# Designing a minibinder against a Pseudanabaena STAS/SEC14 domain

An oily protein surface poses a problem of shape: it offers few polar groups to steer a partner, so a binder has to fit its side chains among those already there. This site, on a STAS/SEC14 domain-containing protein from Pseudanabaena, presented aromatic and aliphatic residues from helices, strands and loops. The starting binder had 63 residues and three helices. All structures and binding effects described here were computed, not measured, and may be mistaken.

Target sequence: MLKVLTDLPDRVLAVSAVGKITADDYEKVLIPMVEEKLIKYDKVSILYHIGDEFSEFSMMALWDDTKFGLAHLPQWDKIAVVTNVDWLRGMIWAFKWVIPSKFKLFPNTDLELAKQWISSDRDDA

Starting binder: SKAWLKNLSEKELRKVYKLAAKFAKYIMNGGEDEFDFDDDEEETEQMRKLKSGAAFIFHLLYL

Co-folded model of the target and the binder:
Amino acid sequence: MLKVLTDLPDRVLAVSAVGKITADDYEKVLIPMVEEKLIKYDKVSILYHIGDEFSEFSMMALWDDTKFGLAHLPQWDKIAVVTNVDWLRGMIWAFKWVIPSKFKLFPNTDLELAKQWISSDRDDA
Amino acid sequence: SKAWLKNLSEKELRKVYKLAAKFAKYIMNGGEDEFDFDDDEEETEQMRKLKSGAAFIFHLLYL
Repeated sequence: MLKVLTDLPDRVLAVSAVGKITADDYEKVLIPMVEEKLIKYDKVSILYHIGDEFSEFSMMALWDDTKFGLAHLPQWDKIAVVTNVDWLRGMIWAFKWVIPSKFKLFPNTDLELAKQWISSDRDDA
Repeated sequence: SKAWLKNLSEKELRKVYKLAAKFAKYIMNGGEDEFDFDDDEEETEQMRKLKSGAAFIFHLLYL
């Protein structure tokens, strides 16, 4: 399940992972919210909080959704991931050479710093 | 950070970088070809985490 975080600019989509994350969470929460924001804004940013309430991804459902083409989705302005999950941080590190420069990875203790960074106009790494 | 990666077997680590390379090719081709993360590899807990992580990173970047 994805909980929407508040206290962020409207152009920022901020969510917290709770328990199991499914394809329904992407299709019924994330995608509609991104589409609504893109009506109002040229660029949107995203913050993922994958903290202590997170348990797992539904792997097969996420694989099915990876068929979306780049032409269907806007380029994010900025991306923040806030997590202490070791295997996820390791995967992000292994993929960092393909991640755009507007990406930052934060530990859970830096959630407020992540909120400040994702809300600013600066593109600093 | 990369502590989890250092504990992987050589086979597992090669799979991580093969997935990253496949993903980079998909991005470089502008998403024209269908990207298939599914394969016939064994379904160990570590392999499930590798596939789950790759799918998350894809959706993170291009959702």

Each design applied one or more replacements to the current lead, initially the starting binder, and was compared with it.

## 1. Binder position 21

Alanine 21 to valine was computed to be unfavorable. Ala21, in the second helix, had only grazed target Trp97, and the valine design could not be placed on the target with confidence. Valine's branching suits helices poorly, which may have mattered more than that marginal contact.

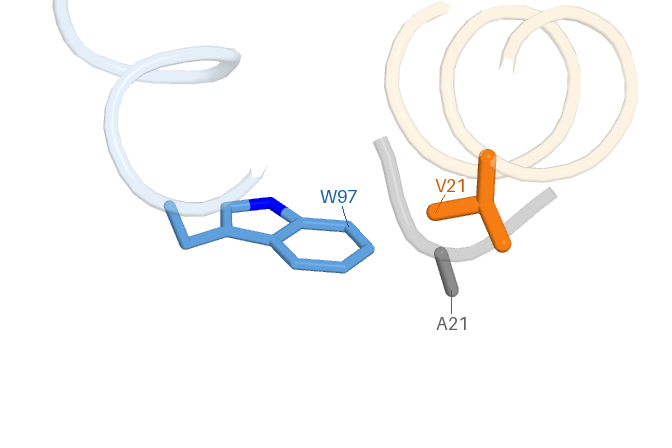
Alanine 21 to valine beside target Trp97, with the old side chain gray, the new one orange and target residues blue. Each close-up shows one of several predicted models, with close polar atoms joined by dashes; the description keeps to bonds found in a majority of the models.

## 2. Binder positions 27 and 57

Isoleucine 27 to leucine and isoleucine 57 to glutamine were together computed to be unfavorable. Ile27 had just brushed target Val98, whereas Ile57, in the third helix, had rested on target Met91, Ile92 and Phe95. No reliable pose emerged. A polar amide would plausibly suit that oily patch badly, though neither replacement was tested alone.

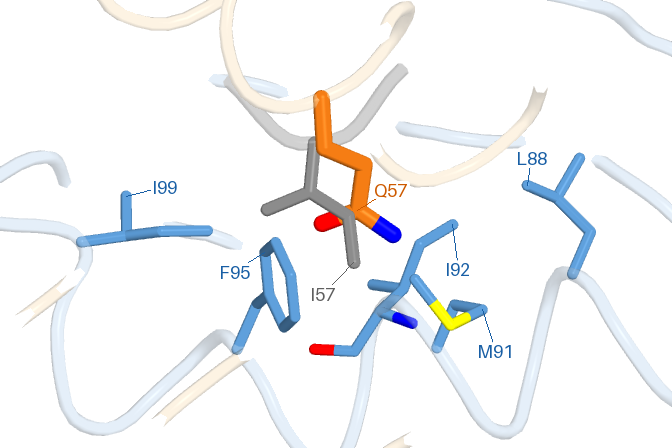
Isoleucine 57 to glutamine among target Leu88, Met91, Ile92, Phe95 and Ile99.

## 3. Binder position 23

Phenylalanine 23 to methionine was computed to be favorable, and this design became the current lead. From the second helix, Phe23 had contacted target Phe95 and Val98; methionine kept only Phe95. The contacts did not explain the gain, though a flexible hydrophobic chain may have settled more easily than a rigid ring.

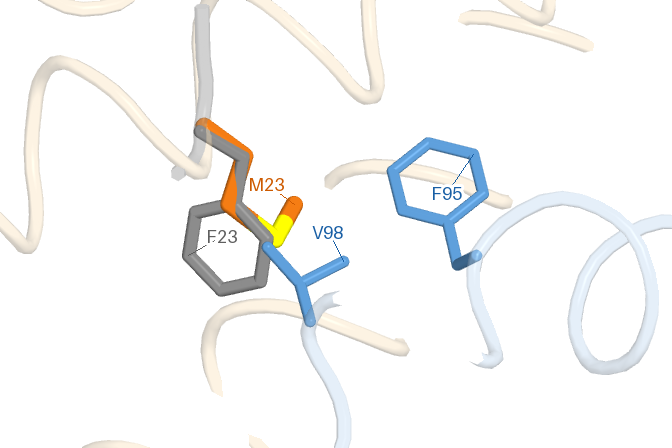
Phenylalanine 23 to methionine near target Phe95 and Val98.

## 4. Binder position 27

For isoleucine 27 to phenylalanine, the computed effect was unfavorable. Isoleucine had lightly touched target Val98 from the second helix, and the ring found no consistent target partner. Extra hydrophobic bulk apparently bought nothing at this edge of the interface.

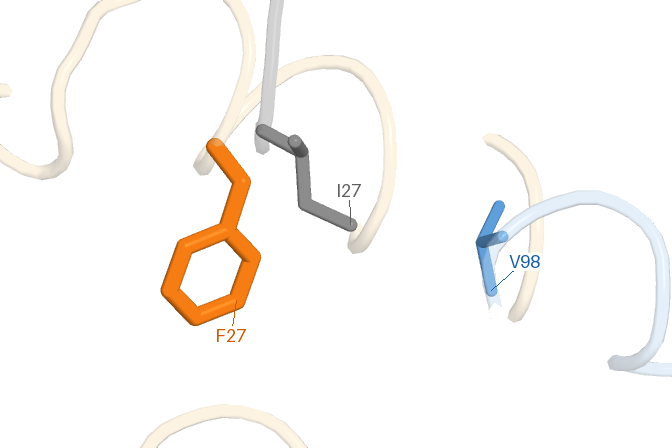
Isoleucine 27 to phenylalanine near target Val98.

## 5. Binder position 62

Tyrosine 62 to phenylalanine was computed to be neutral, so the current lead kept tyrosine. In the binder's terminal loop, either ring lay against target Leu73, suggesting that the hydroxyl contributed little.

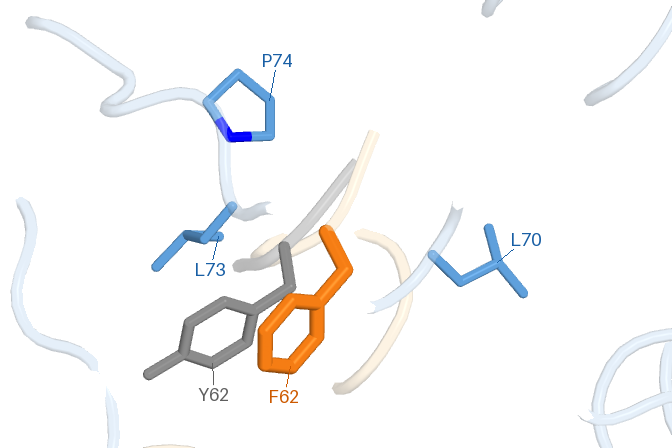
Tyrosine 62 to phenylalanine beside target Leu70, Leu73 and Pro74.

## 6. Binder positions 4, 19 and 62

Tryptophan 4 to phenylalanine, leucine 19 to lysine and tyrosine 62 to phenylalanine were computed to be strongly unfavorable as a set, leaving no dependable model of the complex. Trp4, in the first helix, had covered target Asp86, Trp87, Gly90 and Met91. Leu19 had skimmed target Phe95, and Tyr62 had met target Leu73. Since the replacement at 62 was neutral alone, suspicion fell on the smaller ring at 4, the new charge at 19, or both.

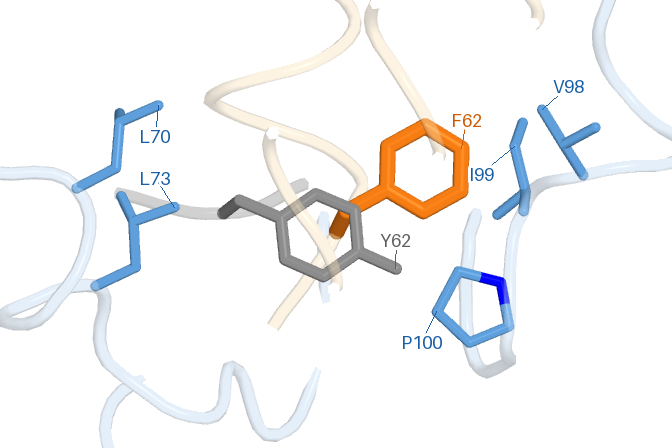
Tyrosine 62 to phenylalanine with target Leu70, Leu73, Val98, Ile99 and Pro100.

## 7. Binder positions 21 and 60

Alanine 21 to glutamate with leucine 60 to methionine was computed to be strongly favorable, and both entered the current lead. Ala21 had packed against target Trp97, which glutamate only grazed. In the third helix, Met60 retained leucine's contacts with target Tyr48, Ile79 and Phe103 and its backbone hydrogen bond to target Trp76, while trading target Val81 for Ile99.

Nearby, binder Phe56 gained target Val81, binder Ile57 gained target Ile99, and binder His59 gained target Met59. The third helix may have seated better, or glutamate may have suited a partly exposed helical position; the credit could not be divided.

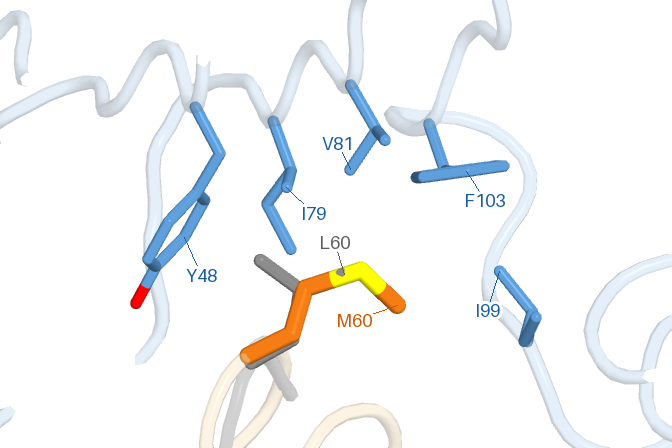
Leucine 60 to methionine among target Tyr48, Ile79, Val81, Ile99 and Phe103.

## 8. Binder position 62

On this background, tyrosine 62 to phenylalanine was again computed to be neutral and was not retained. The ring shifted from target Leu70 to Leu73, and binder Tyr26 also lost target Leu70. These loop contacts seemed able to rearrange at little cost.

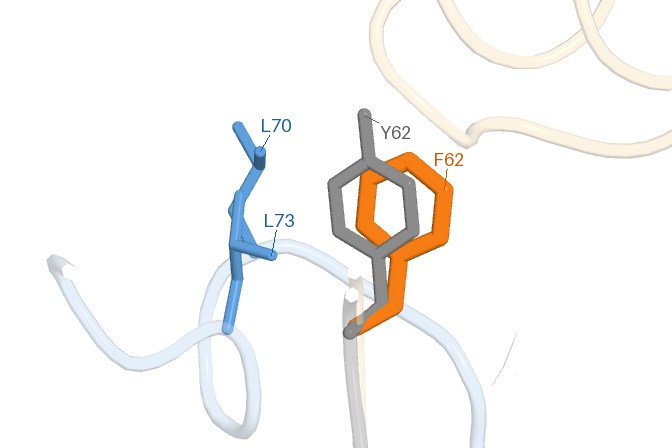
Tyrosine 62 to phenylalanine near target Leu70 and Leu73.

## 9. Binder positions 46, 60 and 62

Glutamine 46 to asparagine, methionine 60 to leucine and tyrosine 62 to phenylalanine proved favorable in the computation, and all were carried into the current lead. Position 46, in the third helix, had no lasting target contact with either amide. The restored Leu60 kept target Ile79 and the backbone bond to Trp76, gaining Ile46 but losing Tyr48, Ile99 and Phe103. Phe62 again exchanged target Leu70 for Leu73.

Binder Leu50 and Ser52 picked up target Met91 and Trp87, respectively, while binder Leu5 and Tyr17 left target Ala94, and binder Tyr26 left target Leu70. This mixed repacking singled out no cause, but showed that methionine at 60 was dispensable here.

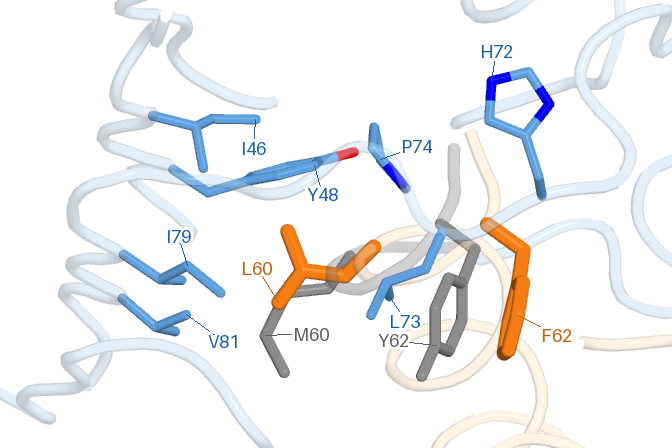
Methionine 60 to leucine and tyrosine 62 to phenylalanine, with target residues including Ile46, Tyr48, Leu73 and Ile79.

## 10. Binder positions 5, 50 and 61

Leucine 5 to alanine, leucine 50 to glutamate and leucine 61 to glutamate were jointly computed to be highly unfavorable, and the binder's placement became uncertain. Leu5 had lain on target Gly90 and Trp93, Leu50 on target Met91, and Leu61 on target Pro100. Trimming the first helix's leucine and putting carboxylates against nonpolar partners in the third could each have hurt.

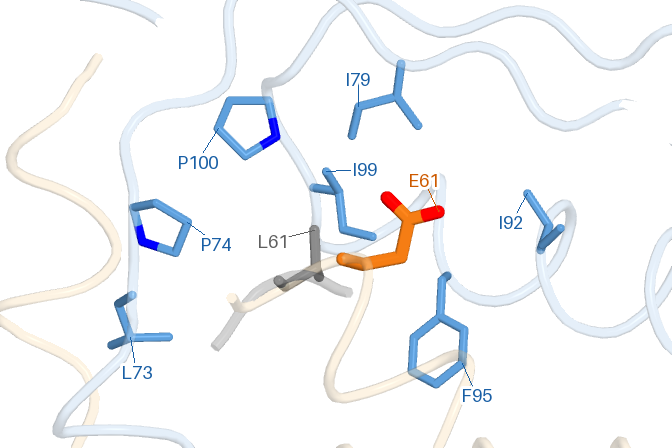
Leucine 61 to glutamate, with target residues including Leu73, Pro74, Ile99 and Pro100.

## 11. Binder position 56

Alone, phenylalanine 56 to glutamine was computed to be strongly unfavorable. The ring had reached from the third helix into a pocket of target Tyr48, Ile50, Phe57, Val81 and Leu88. Of these, glutamine kept only Phe57, although it formed a hydrogen bond to target Tyr26.

Binder Leu60 also lost target Ile46 and Ile79, and binder Leu63 lost target Val34. Neither the new bond nor added contacts with target Ala94, Phe95 and Ile99 compensated, suggesting that filling this pocket anchored the helix.

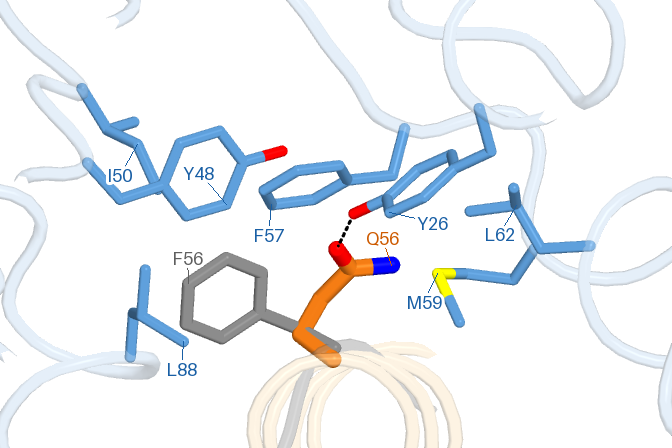
Phenylalanine 56 to glutamine, with target residues including Tyr26, Tyr48, Ile50, Phe57 and Leu88.

## 12. Binder positions 4, 51 and 52

The combination of tryptophan 4 to phenylalanine, lysine 51 to isoleucine and serine 52 to alanine was computed to be unfavorable. Phe4 preserved the packing on target Asp86, Trp87 and Met91 and added a backbone hydrogen bond to Asp86. In the third helix, position 51 still had no stable target partner, and position 52 stayed on target Trp87. The contacts left the decline unexplained.

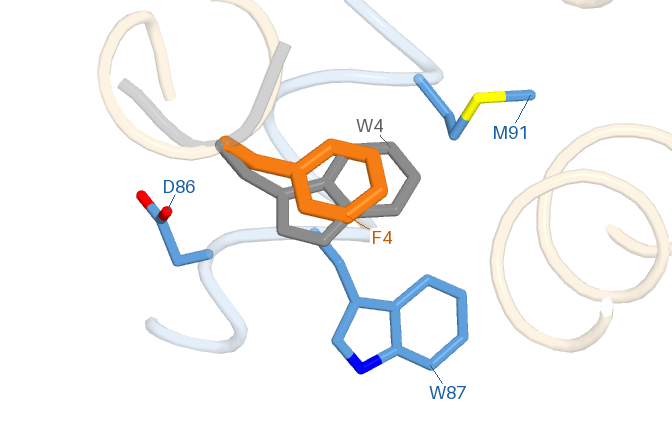
Tryptophan 4 to phenylalanine against target Asp86, Trp87 and Met91.

## 13. Binder positions 4, 21 and 49

Tryptophan 4 to phenylalanine, glutamate 21 to alanine and lysine 49 to arginine gave an unfavorable computed result. Phe4 kept target Trp87 and Met91 but exchanged packing on Asp86 for a backbone hydrogen bond. Position 21 still only brushed target Trp97, position 49 remained on target Trp87, and binder Leu5 regained target Ala94. The recurring loss with Phe4 hinted that tryptophan's broader face was preferable, without isolating it.

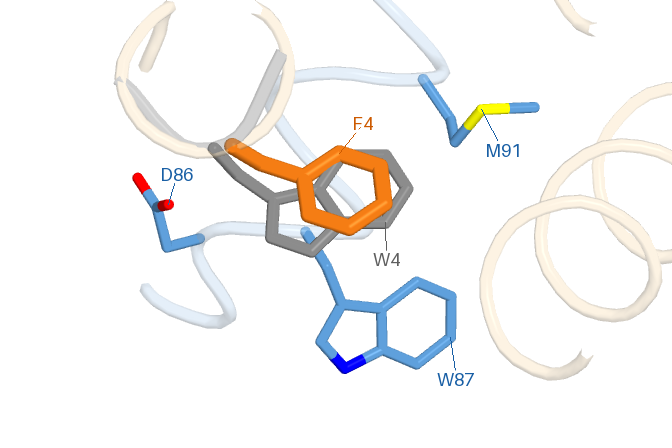
Tryptophan 4 to phenylalanine beside target Asp86, Trp87 and Met91.

## 14. Binder position 1

Serine 1 to valine was computed to be unfavorable. The terminal serine had made glancing contact with target Asp86, Arg89 and Gly90, whereas valine packed against target Arg89 and Trp93. Firmer contact did not account for the loss; a small polar residue may simply have suited this chain end better.

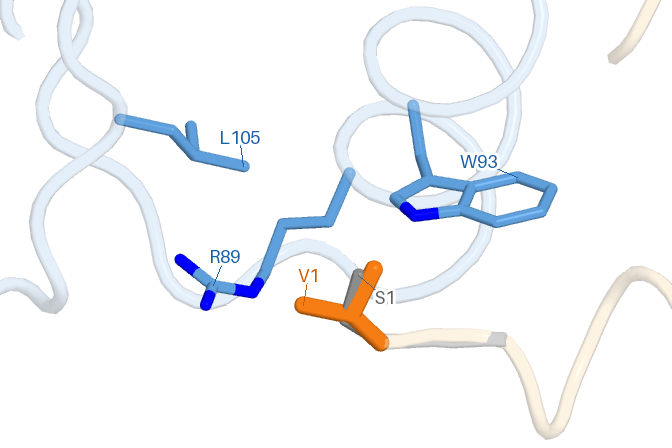
Serine 1 to valine near target Arg89, Trp93 and Leu105.

## 15. Binder positions 50, 51 and 56

With leucine 50 to methionine, lysine 51 to glutamine and phenylalanine 56 to leucine, the computed effect was strongly unfavorable. Met50 stayed on target Met91, and Gln51 newly grazed target Met60 and Trp63. Leu56 held target Tyr48, Phe57 and Leu88 but no longer reached Ile50 or Val81.

Among other shifts, binder Leu60 traded target Ile46 for Tyr48, and binder Leu63 lost target Val34. An underfilled pocket was a plausible cause, consistent with the glutamine result at 56, though the accompanying replacements may have contributed.

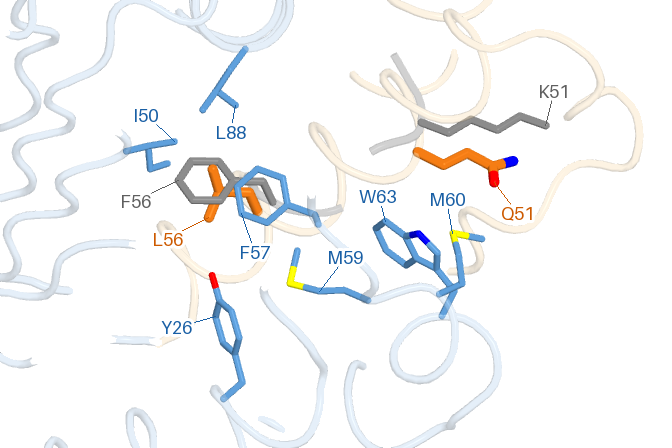
Phenylalanine 56 to leucine and lysine 51 to glutamine, with target residues including Ile50, Phe57, Met60, Trp63 and Leu88.

## 16. Binder positions 4 and 53

Tryptophan 4 to leucine plus glycine 53 to isoleucine was computed to be highly unfavorable, with no trustworthy binding arrangement. Trp4 had spanned target Asp86, Trp87 and Met91, while Gly53 in the third helix had lightly touched target Trp87, Leu88 and Met91. Isoleucine might have crowded that close approach, and leucine lacked tryptophan's flat surface.

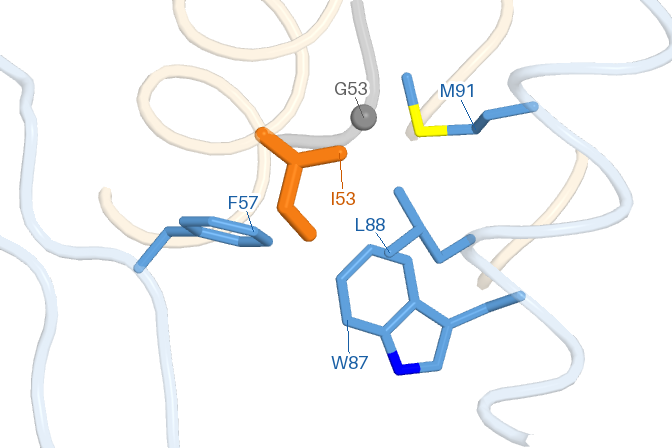
Glycine 53 to isoleucine among target Phe57, Trp87, Leu88 and Met91.

## 17. Binder positions 2, 20 and 49

Lysine 2 to valine, alanine 20 to tyrosine and lysine 49 to isoleucine were together computed to be strongly unfavorable, and the pose could not be established. Lys2 had lain against target Trp93 and Lys49 against target Trp87, pairings in which lysine's long chain can cover an indole ring. Ala20 had nestled against target Phe95 and Trp97. Tyrosine may have been too large there, but shortening the lysines could also have mattered.

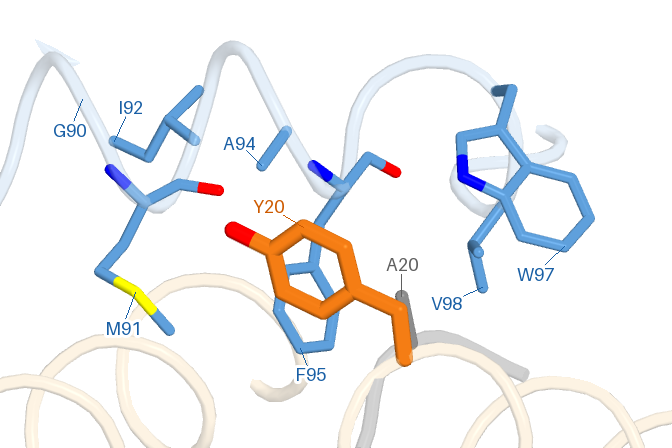
Alanine 20 to tyrosine, laid onto the earlier design's pose, with target residues including Ala94, Phe95, Trp97 and Val98.

## 18. Binder positions 56 and 60

Phenylalanine 56 to tryptophan with leucine 60 to isoleucine was computed to be very unfavorable. Trp56 kept every partner of phenylalanine and added target Met59 and Ile92. Ile60 preserved the backbone bond to target Trp76 but moved from Ile46 and Ile79 to Tyr48 and Phe103.

Binder Trp4 lost target Asp86 and binder Ser52 lost target Trp87, while binder Tyr17 and Leu61 gained target Ala94 and Ile99, respectively. The larger ring or the branched isoleucine may have displaced the helix, so that wider contact came with a poorer fit.

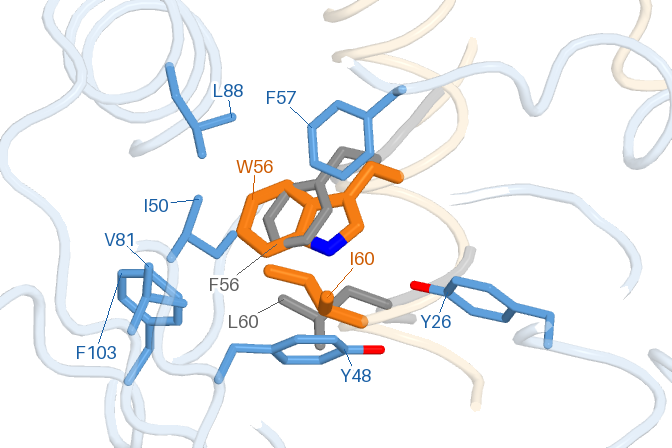
Phenylalanine 56 to tryptophan and leucine 60 to isoleucine, with target residues including Tyr48, Ile50, Phe57, Val81, Leu88 and Phe103.

## What the predictions favored

Design 9 was the best overall, computed to be far more favorable than the start and modelled with a confident interface. It carried alanine 21 to glutamate, phenylalanine 23 to methionine, glutamine 46 to asparagine and tyrosine 62 to phenylalanine.

Final binder: SKAWLKNLSEKELRKVYKLAEKMAKYIMNGGEDEFDFDDDEEETENMRKLKSGAAFIFHLLFL

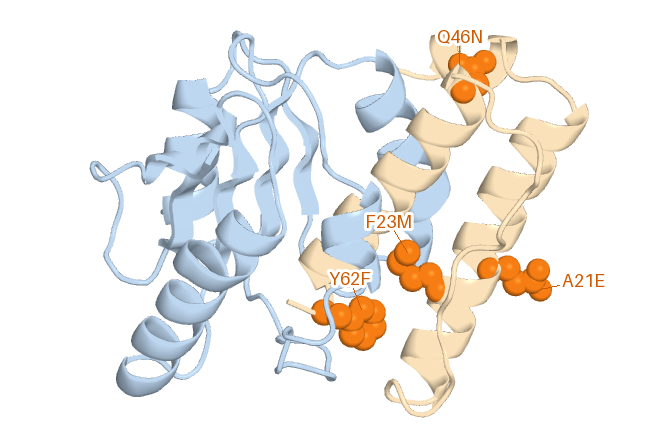
The whole final complex, with the target pale blue, the binder pale orange and side chains that differ from the start as orange spheres.

The predictions favored a closely fitted hydrophobic third helix. The clearest requirement was phenylalanine at binder position 56, in the pocket of target Tyr48, Ile50, Phe57, Val81 and Leu88. Position 60 accommodated leucine or methionine beside target Ile79, with a backbone hydrogen bond to target Trp76. Aliphatic residues at binder positions 50, 57, 61 and 63 covered the surrounding oily surface, and position 62 accepted either phenylalanine or tyrosine.

Along the target helix bearing Trp87, Met91, Trp93 and Phe95, methionine was preferred to phenylalanine at binder position 23. Evidence from combined replacements also supported keeping binder Trp4, Leu5, Lys2 and Lys49, small residues at 20 and 53, and glutamate at 21.

The predictions argued against polar or charged groups on the hydrophobic contacts, bulk where the helices approached closely, and added hydrophobicity at marginal positions such as 1 and 27. An extra contact or hydrogen bond was no reliable sign of improvement, least of all when it cost the pocket packing of binder Phe56.